# Tuning an antibody Fv against acylphosphatase

Target, acylphosphatase: MSDRPCRRFRVTGRVQGVWFRASTRREAERLGLSGRAVNLADGSVEVVAAGPQAALDALAAWLRRGPPMARVESVDAEDHPDPGMQGFETG

Starting Fv, with heavy (HC) and light (LC) chains each numbered sequentially: VH: QVQLVQSGAEVKKPGASVKVSCKASGYTFTGYNIHWVRQAPGQGLEWMGRILPDNGVAKYAPRLQDRVTMTRDTSTSTVYMELSSLRSEDTAVYYCARGNSSNGSYWGQGTTVTVSS VL: DVVMTQSPLSLPVTLGQPASISCKSSQSLLSFFGNYYLNWFQQRPGQSPRRLIYWASKRVSGVPDRFSGSGSGTDFTLKISRVEAEDVGVYYCMQDLQLPYTFGQGTRLEIK

Folding the sequences together gives this model.
């Protein structure tokens, strides 16, 4: 698989149990991004997304807000190697 | 093309502070962490910390957290690293770098800081 | 902190011969995605470091195929199949699985 732009996001705050992963999947699918959102044991959500840079920027902006019930405290972002996923999953 | 350009060399006395700049271009500045890594003469690499430019939140290596401050200016796409209470062992080349990448290696050219009486 | 230990620290090599550098981490570098967050950097004399390998075995674009990485868990290896003059420098492993990110001590590769 050729390398697409890809980022890893770590989202902290009240972000589990508030539809965060499902809302992220919907937004990523709308933006045409592939990847995965997973709940981590420390209460954060990890999002890895691959696709066009403009779409990644839009997802980053959305993650700082999150769905209505979430309270996002921080979003860390790093460039990340493309894992080659074709759709967007939750874990 | 991604570019990180750092400010010039500095000579400082013990007890002073130094502030090194790193100007980013060629990518969306607010979307990626910028890391600072230093290298004393003849020594290996030491990670100092990172900053996320979109909100200015930084994380520091525990050894340095009492003396290092990282900030950014989104209007100029520039990050800053300030190290206070300088000692002779802070003499090093200081690098800024963008995080992990499969498509390339994005490091600044380095800034030499010399601390001497 | 994850401690990264390289060996050897000094590696004299004859031009055209292979070189091998070991890196051991104090804990597993496996991520949730099944990749090992182990990187290899090269620093030529007087230059900034550059990344050669990410995810233990993936070559960064533009890096010659004589460089290869391998390993899993806590044990990783960088190999150069045929050393060239421009390969002189210091090689560092680095983990970026968790903060603080940490480097190995470096391995100085020299000709002869």
């Amino acid at each position: 698989m050729s390398d697409r732009p890809c980022r890893r996001f770590r989202v902290t705050g009240r972000v589990q149990g508030v539809w965060f992963r499902a809302s992220t999947r919907r937004e990523a699918e709308r933006l045409g991004l592939s990847g995965r959102a997973v709940n981590l044991a420390d209460g954060s959500v990890e999002v890895v997304a691959a696709g066009p840079q403009a779409a990644l920027d839009a997802l980053a902006a959305w993650l700082r807000r999150g769905p209505p019930m979430a309270r996002v405290e921080s979003v860390d972002a790093e460039d990340h190697p493309d894992p080659g996923m074709q759709g967007f999953e939750t874990g | 093309q991604v570019q990180l350009v750092q400010s010039g060399a500095e000579v400082k006395k013990p007890g002073a502070s130094v502030k090194v700049s790193c100007k980013a271009s060629g990518y969306t500045f607010t979307g990626y962490n910028i890391h600072w890594v230093r290298q004393a003469p003849g020594q290996g690499l030491e990670w100092m910390g990172r900053i996320l430019p979109d909100n200015g939140v930084a994380k520091y290596a525990p050894r340095l957290q009492d003396r290092v401050t990282m900030t950014r200016d989104t209007s100029t796409s520039t990050v800053y690293m300030e190290l206070s209470s300088l000692r002779s062992e802070d003499t090093a080349v200081y690098y800024c770098a963008r995080g992990n990448s499969s498509n390339g290696s994005y490091w600044g050219q380095g800034t030499t800081v010399t601390v001497s009486s | 902190d994850v401690v990264m230990t390289q060996s050897p620290l000094s590696l004299p090599v004859t031009l055209g011969q292979p070189a091998s550098i070991s890196c051991k981490s104090s804990q597993s570098l496996l991520s949730f995605f099944g990749n090992y967050y182990l990187n290899w950097f090269q620093q030529r004399p007087g230059q900034s470091p550059r990344r050669l390998i990410y995810w233990a075995s993936k070559r960064v674009s533009g890096v010659p195929d004589r460089f290869s990485g391998s390993g899993s868990g806590t044990d990783f290896t960088l190999k150069i199949s045929r050393v060239e003059a421009e390969d002189v420098g210091v090689y560092y492993c680095m983990q970026d699985l968790q903060l603080p990110y940490t480097f190995g001590q470096g391995t100085r590769l020299e000709i002869k």

All structures and binding changes described here were predicted by computer, not measured in the lab.

## Trial 1: HC G31N, N33S and G99N

The HC G31N/N33S/G99N variant was predicted to bind far more tightly than the starting template, and replaced it. In CDR-H1, HC Asn33 had paired backbone to backbone with target Ala77. In a shifted pose, HC Ser33 hydrogen-bonded to the backbone of target Asp79 instead, still resting against Glu78. HC Asn31 and Asn99, like the glycines before them, only grazed the target.

HC Arg50, Leu52 and Lys59 gained packing along the target's Asp76–Glu78 strand. A closer fit there may explain the gain, though no single mutation could be credited.

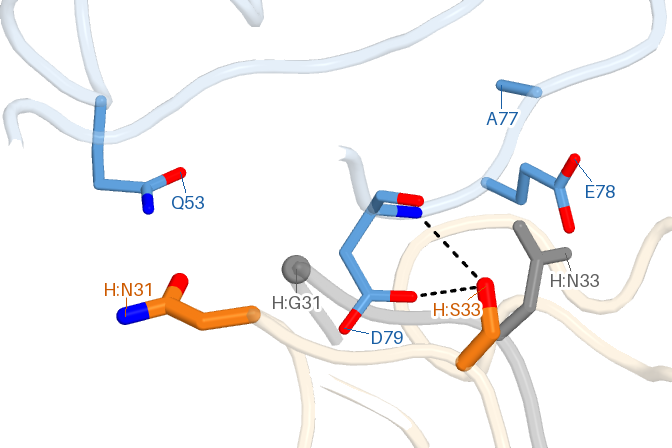
HC N33S and G31N near target Gln53 and Ala77–Asp79, with the old binder laid onto the new pose (old side chains gray, new orange, target blue). These views use one predicted model apiece and draw its polar contacts as dashes; only those that persist from model to model count as bonds in the text.

## Trial 2: HC R50K

In silico, HC R50K left affinity about the same, and the template was kept. Both arginine and lysine at this CDR-H2 position formed salt bridges with target Asp76 and Glu78, while packing moved from Glu78 to Asp76. Either positive side chain seemed to suit this acidic patch.

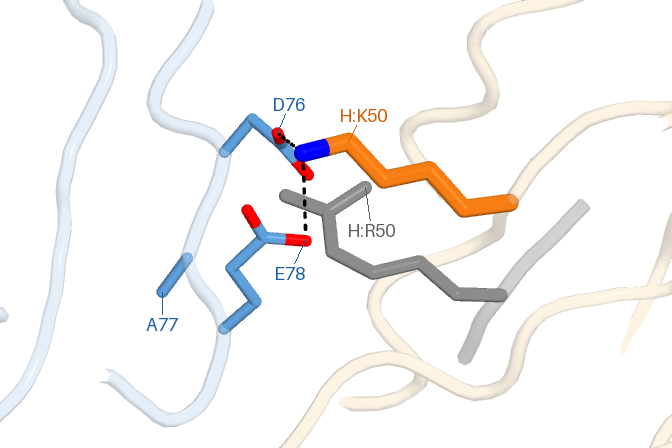
HC R50K beside target Asp76, Ala77 and Glu78.

## Trial 3: LC Y37G

With LC Y37G in place, the binder was predicted to underperform the template badly, and was dropped. LC Tyr37, in CDR-L1, had lain against target Arg8 and His80 and hydrogen-bonded to the histidine. Glycine has neither ring nor hydroxyl, which probably explains the loss, but the variant could not be placed reliably on the target.

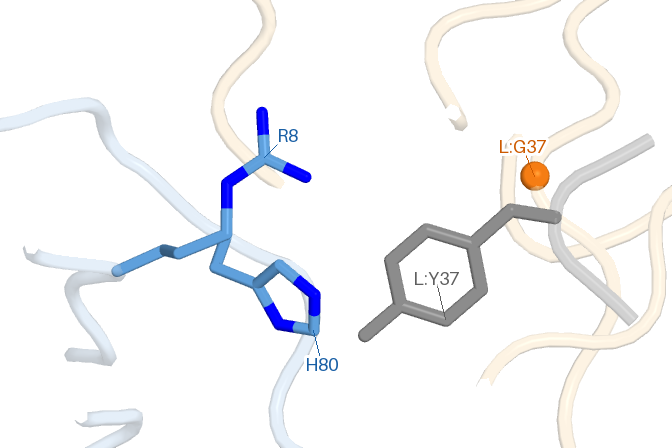
LC Y37G with target Arg8 and His80.

## Trial 4: HC D54Y with LC F32G and Y54L

For HC D54Y with LC F32G and Y54L, predicted affinity improved, and the variant became the template. HC Asp54, in CDR-H2, had formed a salt bridge with target Arg7 but sat near the like charge of Asp57. The pose shifted, and HC Tyr54 packed against target Arg64 and Val75, hydrogen-bonding to the valine's backbone.

In CDR-L1, LC Gly32 gave up packing on target Val38 and Leu40 but kept its backbone bond to Arg36. Framework LC Leu54 preserved contact with target Pro81. Exchanging charge repulsion for aromatic packing plausibly helped, although that mutation was not tested alone.

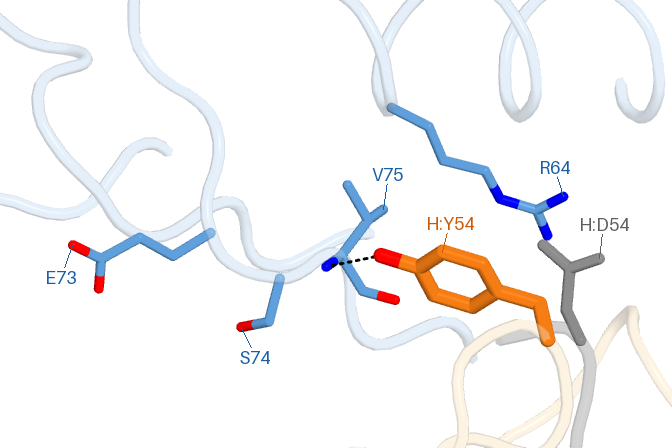
HC D54Y near target Arg64 and Glu73–Val75, with the old binder laid onto the new pose.

## Trial 5: HC Y54D and S102R with LC Y37G

The computed outcome for HC Y54D and S102R with LC Y37G was a large loss against the template, which stayed. No dependable pose emerged. HC Ser102, in CDR-H3, had made no stable contact, whereas HC Tyr54 had engaged target Arg64 and Val75, and LC Tyr37 target Arg8 and His80. Given trial 3, LC Y37G alone might account for the result.

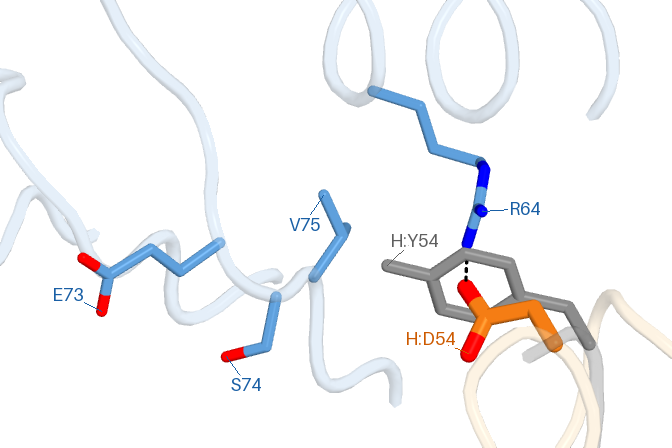
HC Y54D with target Arg64 and Glu73–Val75.

## Trial 6: LC Y37L, K58H and Y101R

The LC Y37L/K58H/Y101R variant was expected to bind less tightly than the template and was set aside. LC Leu37 lost target His80 and only brushed Arg8, while LC His58, in CDR-L2, lost the lysine's salt bridge to target Asp3. In CDR-L3, LC Arg101 replaced packing and a hydrogen bond to target Glu78 with a salt bridge, which apparently could not offset those losses.

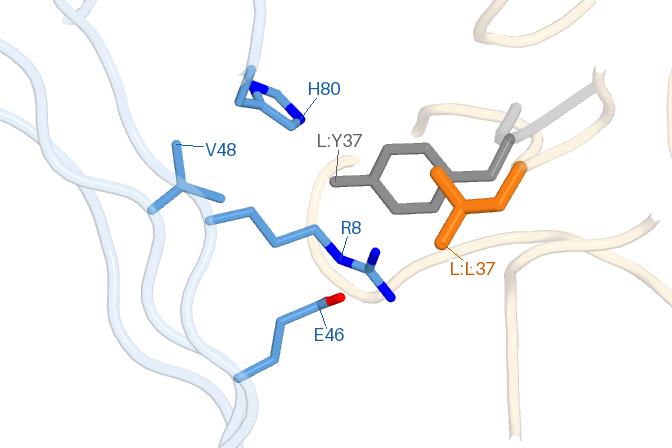
LC Y37L with target Arg8, Glu46, Val48 and His80.

## Trial 7: HC L52A

In silico, HC L52A raised affinity, and it was carried forward. HC Leu52, in CDR-H2, had packed along target Ser74, Val75 and Asp76, which alanine scarcely reached. However, nearby HC Val57 now settled against target Ser74. The smaller side chain may have let the loop sit more comfortably on the strand: a residue that makes contacts is not necessarily the best fit.

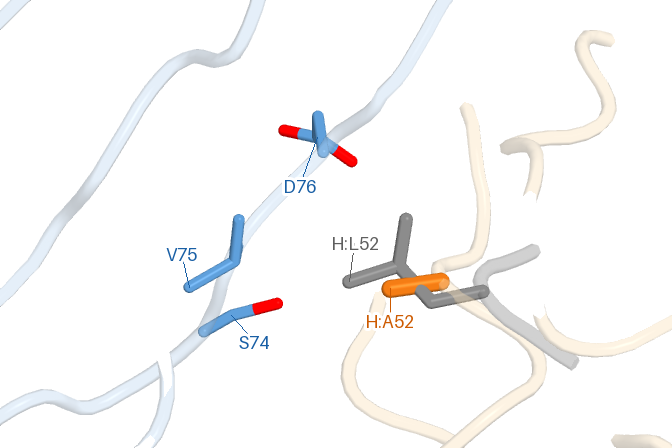
HC L52A beside target Ser74, Val75 and Asp76.

## Trial 8: HC N103S

With HC N103S in place, the binder roughly matched the template in predicted affinity, and the template stood. Neither asparagine nor serine at this CDR-H3 position made lasting contact with the target, consistent with a neutral exchange.

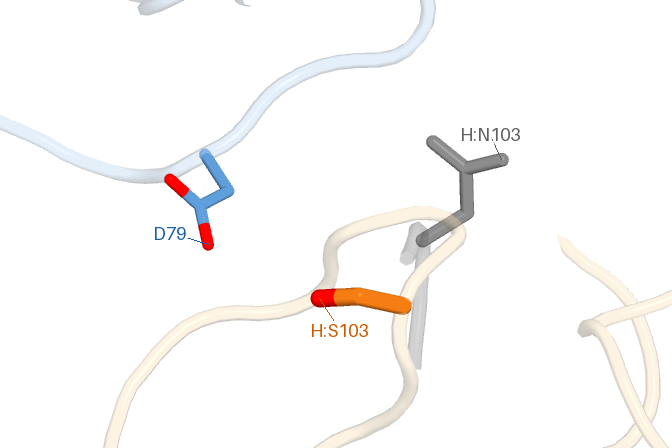
HC N103S and target Asp79, with the old binder laid onto the new pose.

## Trial 9: HC R50K with LC Y37L

For HC R50K with LC Y37L, modelled affinity diminished sharply versus the template, and neither was kept. HC Lys50 reproduced the arginine's packing and salt bridge with target Asp76. LC Leu37 again lost target His80 and barely reached Arg8. Since HC R50K had been neutral on an earlier template, the leucine was the likelier cause, suggesting that hydrophobic bulk could not replace the tyrosine.

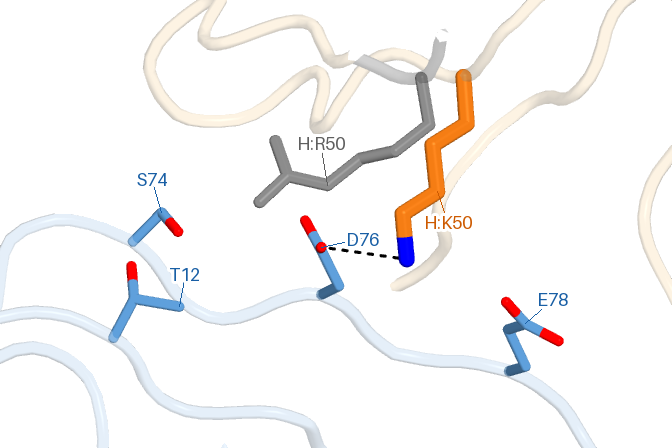
HC R50K with target Thr12, Ser74, Asp76 and Glu78.

## Trial 10: HC R98N

The predicted outcome for HC R98N was a loss relative to the template, so arginine stayed. At the base of CDR-H3, HC Arg98 had formed a salt bridge with target Asp79, whereas the shorter, neutral asparagine made no stable contact. HC Asn99 and Ser102 gained backbone hydrogen bonds to that aspartate, but these seemingly did not make up for the charge pair.

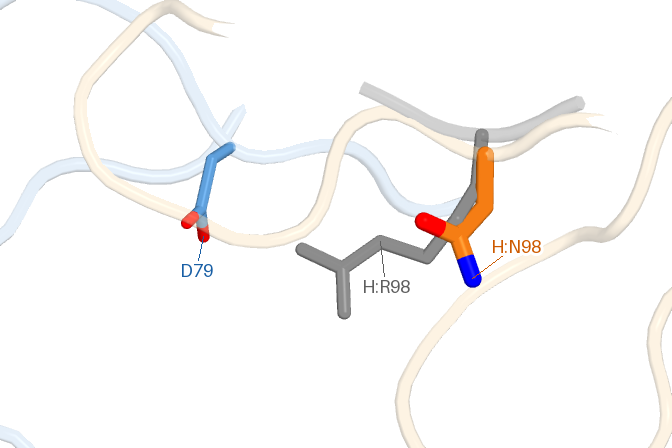
HC R98N with target Asp79.

## Trial 11: HC Y54K with LC G32K and D96N

The variant combining HC Y54K with LC G32K and D96N was predicted to bind far less tightly than the template and was discarded. HC Lys54 lost the tyrosine's hold on target Arg64 and Val75, merely grazing Asp57, and HC Tyr32 lost contacts with target Arg7 and Glu78.

LC Lys32 kept its backbone bond to target Arg36 and added packing against Leu40. In CDR-L3, LC Asn96 kept its backbone bond to target Arg8. The contacts thus pointed toward HC Y54K without isolating it.

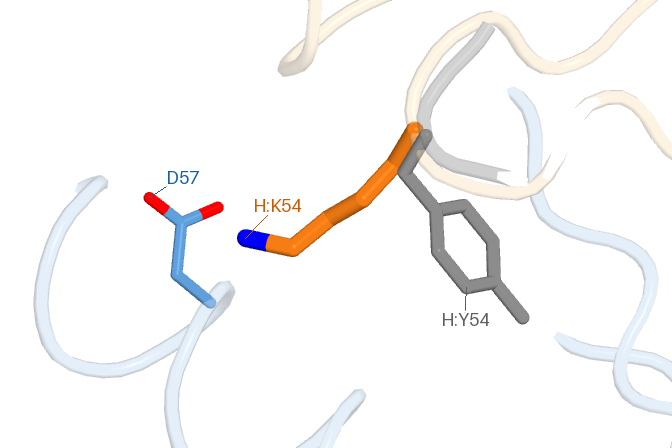
HC Y54K near target Asp57, with the old binder laid onto the new pose.

## Trial 12: LC L97V

In silico, LC L97V did not appreciably alter affinity, and it was not adopted. LC Leu97, in CDR-L3, had made backbone hydrogen bonds to target Arg8 and Arg10. Valine kept only the latter, while HC Asn100 gained packing against target Asp79. A position working through its backbone may care little which aliphatic side chain it carries.

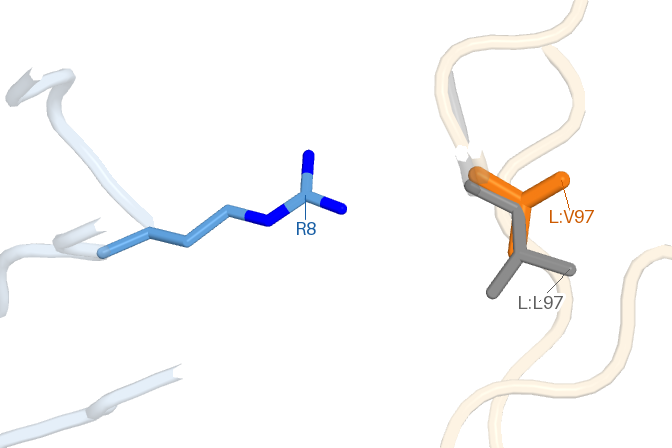
LC L97V beside target Arg8.

## Trial 13: LC F33Y and Y37G

With LC F33Y and Y37G in place, the binder was computed to underperform the template, which was retained. In CDR-L1, LC Tyr33 kept the phenylalanine's packing against target Arg36, Val48 and Met85, but not Glu46. LC Gly37 made no lasting contact. A new hydrogen bond from LC Trp55 to target His80 may have softened the loss compared with trial 3, although the templates also differed.

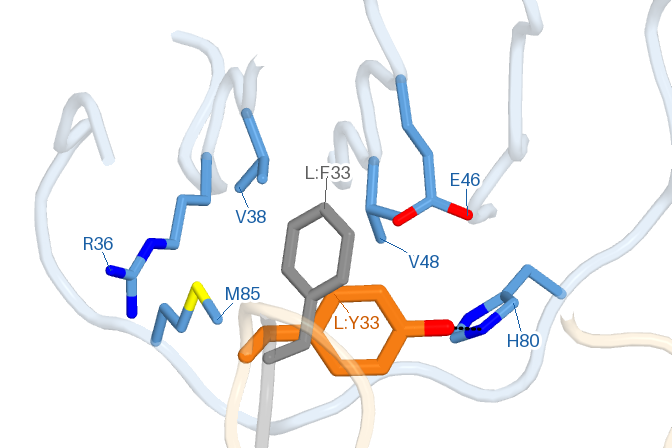
LC F33Y among target Arg36, Val38, Glu46, Val48, His80 and Met85.

## Trial 14: HC S101N

For HC S101N, predicted affinity was essentially retained, and the template did not change. HC Ser101, in CDR-H3, had rested against target Asp79, and asparagine extended that contact to His80 and Pro81. The contacts did not explain why the wider footprint brought no benefit.

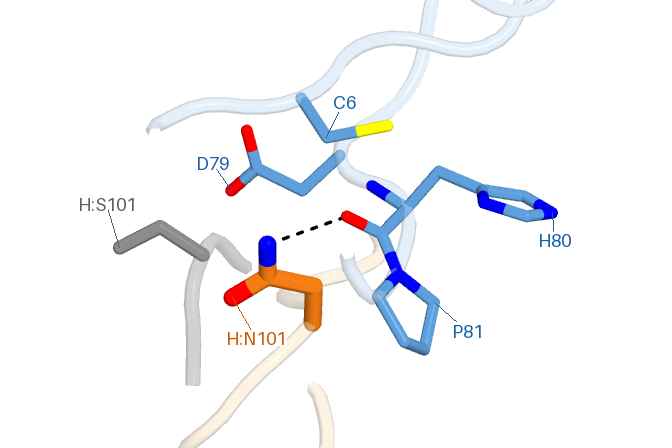
HC S101N with target Cys6, Asp79, His80 and Pro81.

## Trial 15: LC N35S and P100T

The modelled outcome for LC N35S and P100T was a gain over the template, and both were carried forward. Neither position, in CDR-L1 and CDR-L3 respectively, steadily touched the target before or after. Yet target Arg10 gained a backbone bond from LC Asp96, packing from LC Leu99 and a hydrogen bond from LC Tyr101. Removing proline may have freed CDR-L3 to close around that arginine, but the two mutations were never separated.

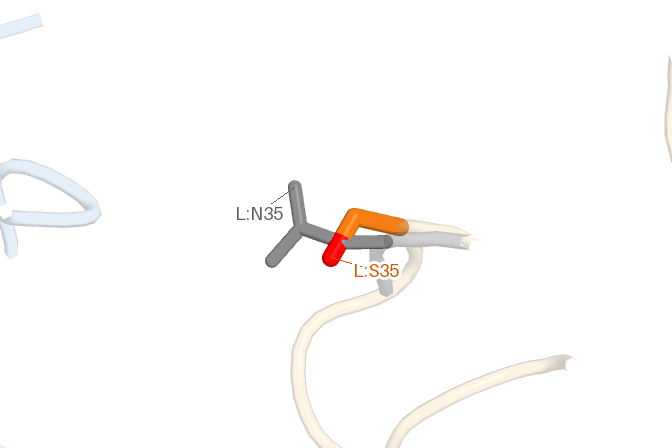
LC N35S, with no target residue close enough to draw.

## Trial 16: HC T30S, S33G and Y54R

The HC T30S/S33G/Y54R variant was expected to bind far less tightly than the template and was rejected. The pose shifted. In CDR-H1, HC Ser30 lost the backbone bond to target Arg64, and HC Gly33 exchanged bonds to target Asp76 and Ala77 for a backbone bond to Asp79.

HC Arg54 left target Arg64 and Val75 for a salt bridge with Asp57, close to the positive Arg7. This mirrored the earlier HC Asp54: either charge found both a partner and a repelling neighbour, which may have contributed here.

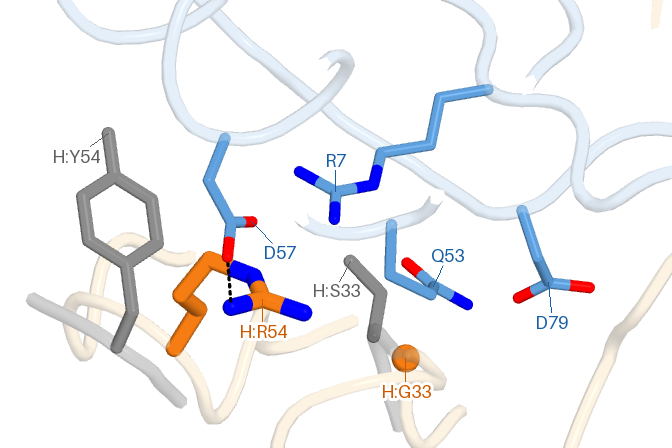
HC Y54R and S33G near target Arg7, Gln53, Asp57 and Asp79, with the old binder laid onto the new pose.

## Trial 17: HC N31K and N100H with LC D96I

In silico, HC N31K and N100H with LC D96I greatly lowered affinity, leaving the template in place. HC Lys31 lost the hydrogen bond to target Asp57. HC Asn100, in CDR-H3, had packed against target Glu78 and Asp79 and bonded to the latter's backbone, whereas histidine only skimmed Asp79–Pro81. LC Ile96 removed a negative charge near target Glu78 but lost its backbone bond to Arg10. Together, the broken bonds probably outweighed any relief from repulsion.

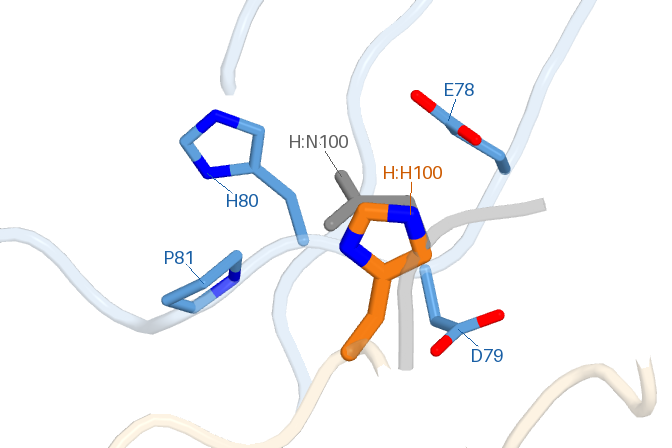
HC N100H with target Glu78, Asp79, His80 and Pro81.

## The final design

The best design came from trial 15 and was predicted to bind far more tightly than the starting Fv. It carried HC G31N, N33S, L52A, D54Y and G99N, and LC F32G, N35S, Y54L and P100T.

Final sequences: VH: QVQLVQSGAEVKKPGASVKVSCKASGYTFTNYSIHWVRQAPGQGLEWMGRIAPYNGVAKYAPRLQDRVTMTRDTSTSTVYMELSSLRSEDTAVYYCARNNSSNGSYWGQGTTVTVSS VL: DVVMTQSPLSLPVTLGQPASISCKSSQSLLSGFGSYYLNWFQQRPGQSPRRLILWASKRVSGVPDRFSGSGSGTDFTLKISRVEAEDVGVYYCMQDLQLTYTFGQGTRLEIK

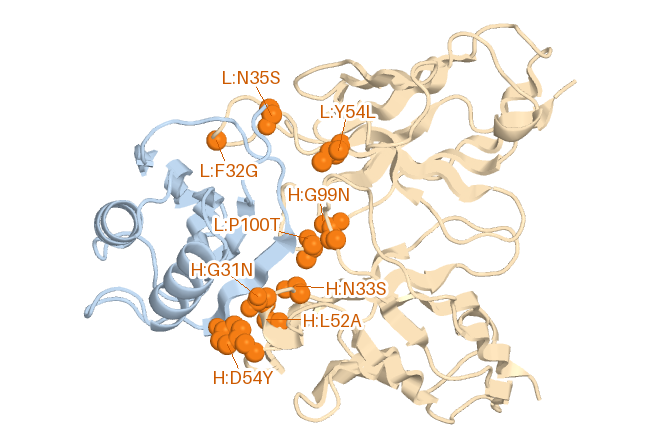
The final complex, with the target pale blue, the binder pale orange and side chains that differ from the start as orange spheres.

## What this target wants from a binder

Along the target's acidic Asp76–Asp79 strand, the predictions favor positive charges and compact hydrogen-bonding side chains. HC Arg98 and either arginine or lysine at HC 50 supplied the charges. HC Ser33, Asn99 and Asn100 supplied hydrogen bonds, as did HC Asn31 to target Asp57, though none of these four was tested alone.

They also favor aromatic rings on either side. The clearest case was LC Tyr37 against target Arg8 and His80. HC Tyr54 against target Arg64 and Val75 was supported only by combined mutations. In the final model, LC Phe33 and Trp55 added packing around target Val48 and Pro81, respectively, and HC Tyr32 lay against target Arg7, Glu78 and Asp79.

Fit appeared to matter too: alanine was preferred to leucine at HC 52, and the best design had CDR-L3 gathered around target Arg10. The predictions argue against glycine or leucine at LC 37, against removing the charge at HC 98 and, less directly, against charged side chains at HC 54 or bulkier replacements for HC Asn31 and Asn100.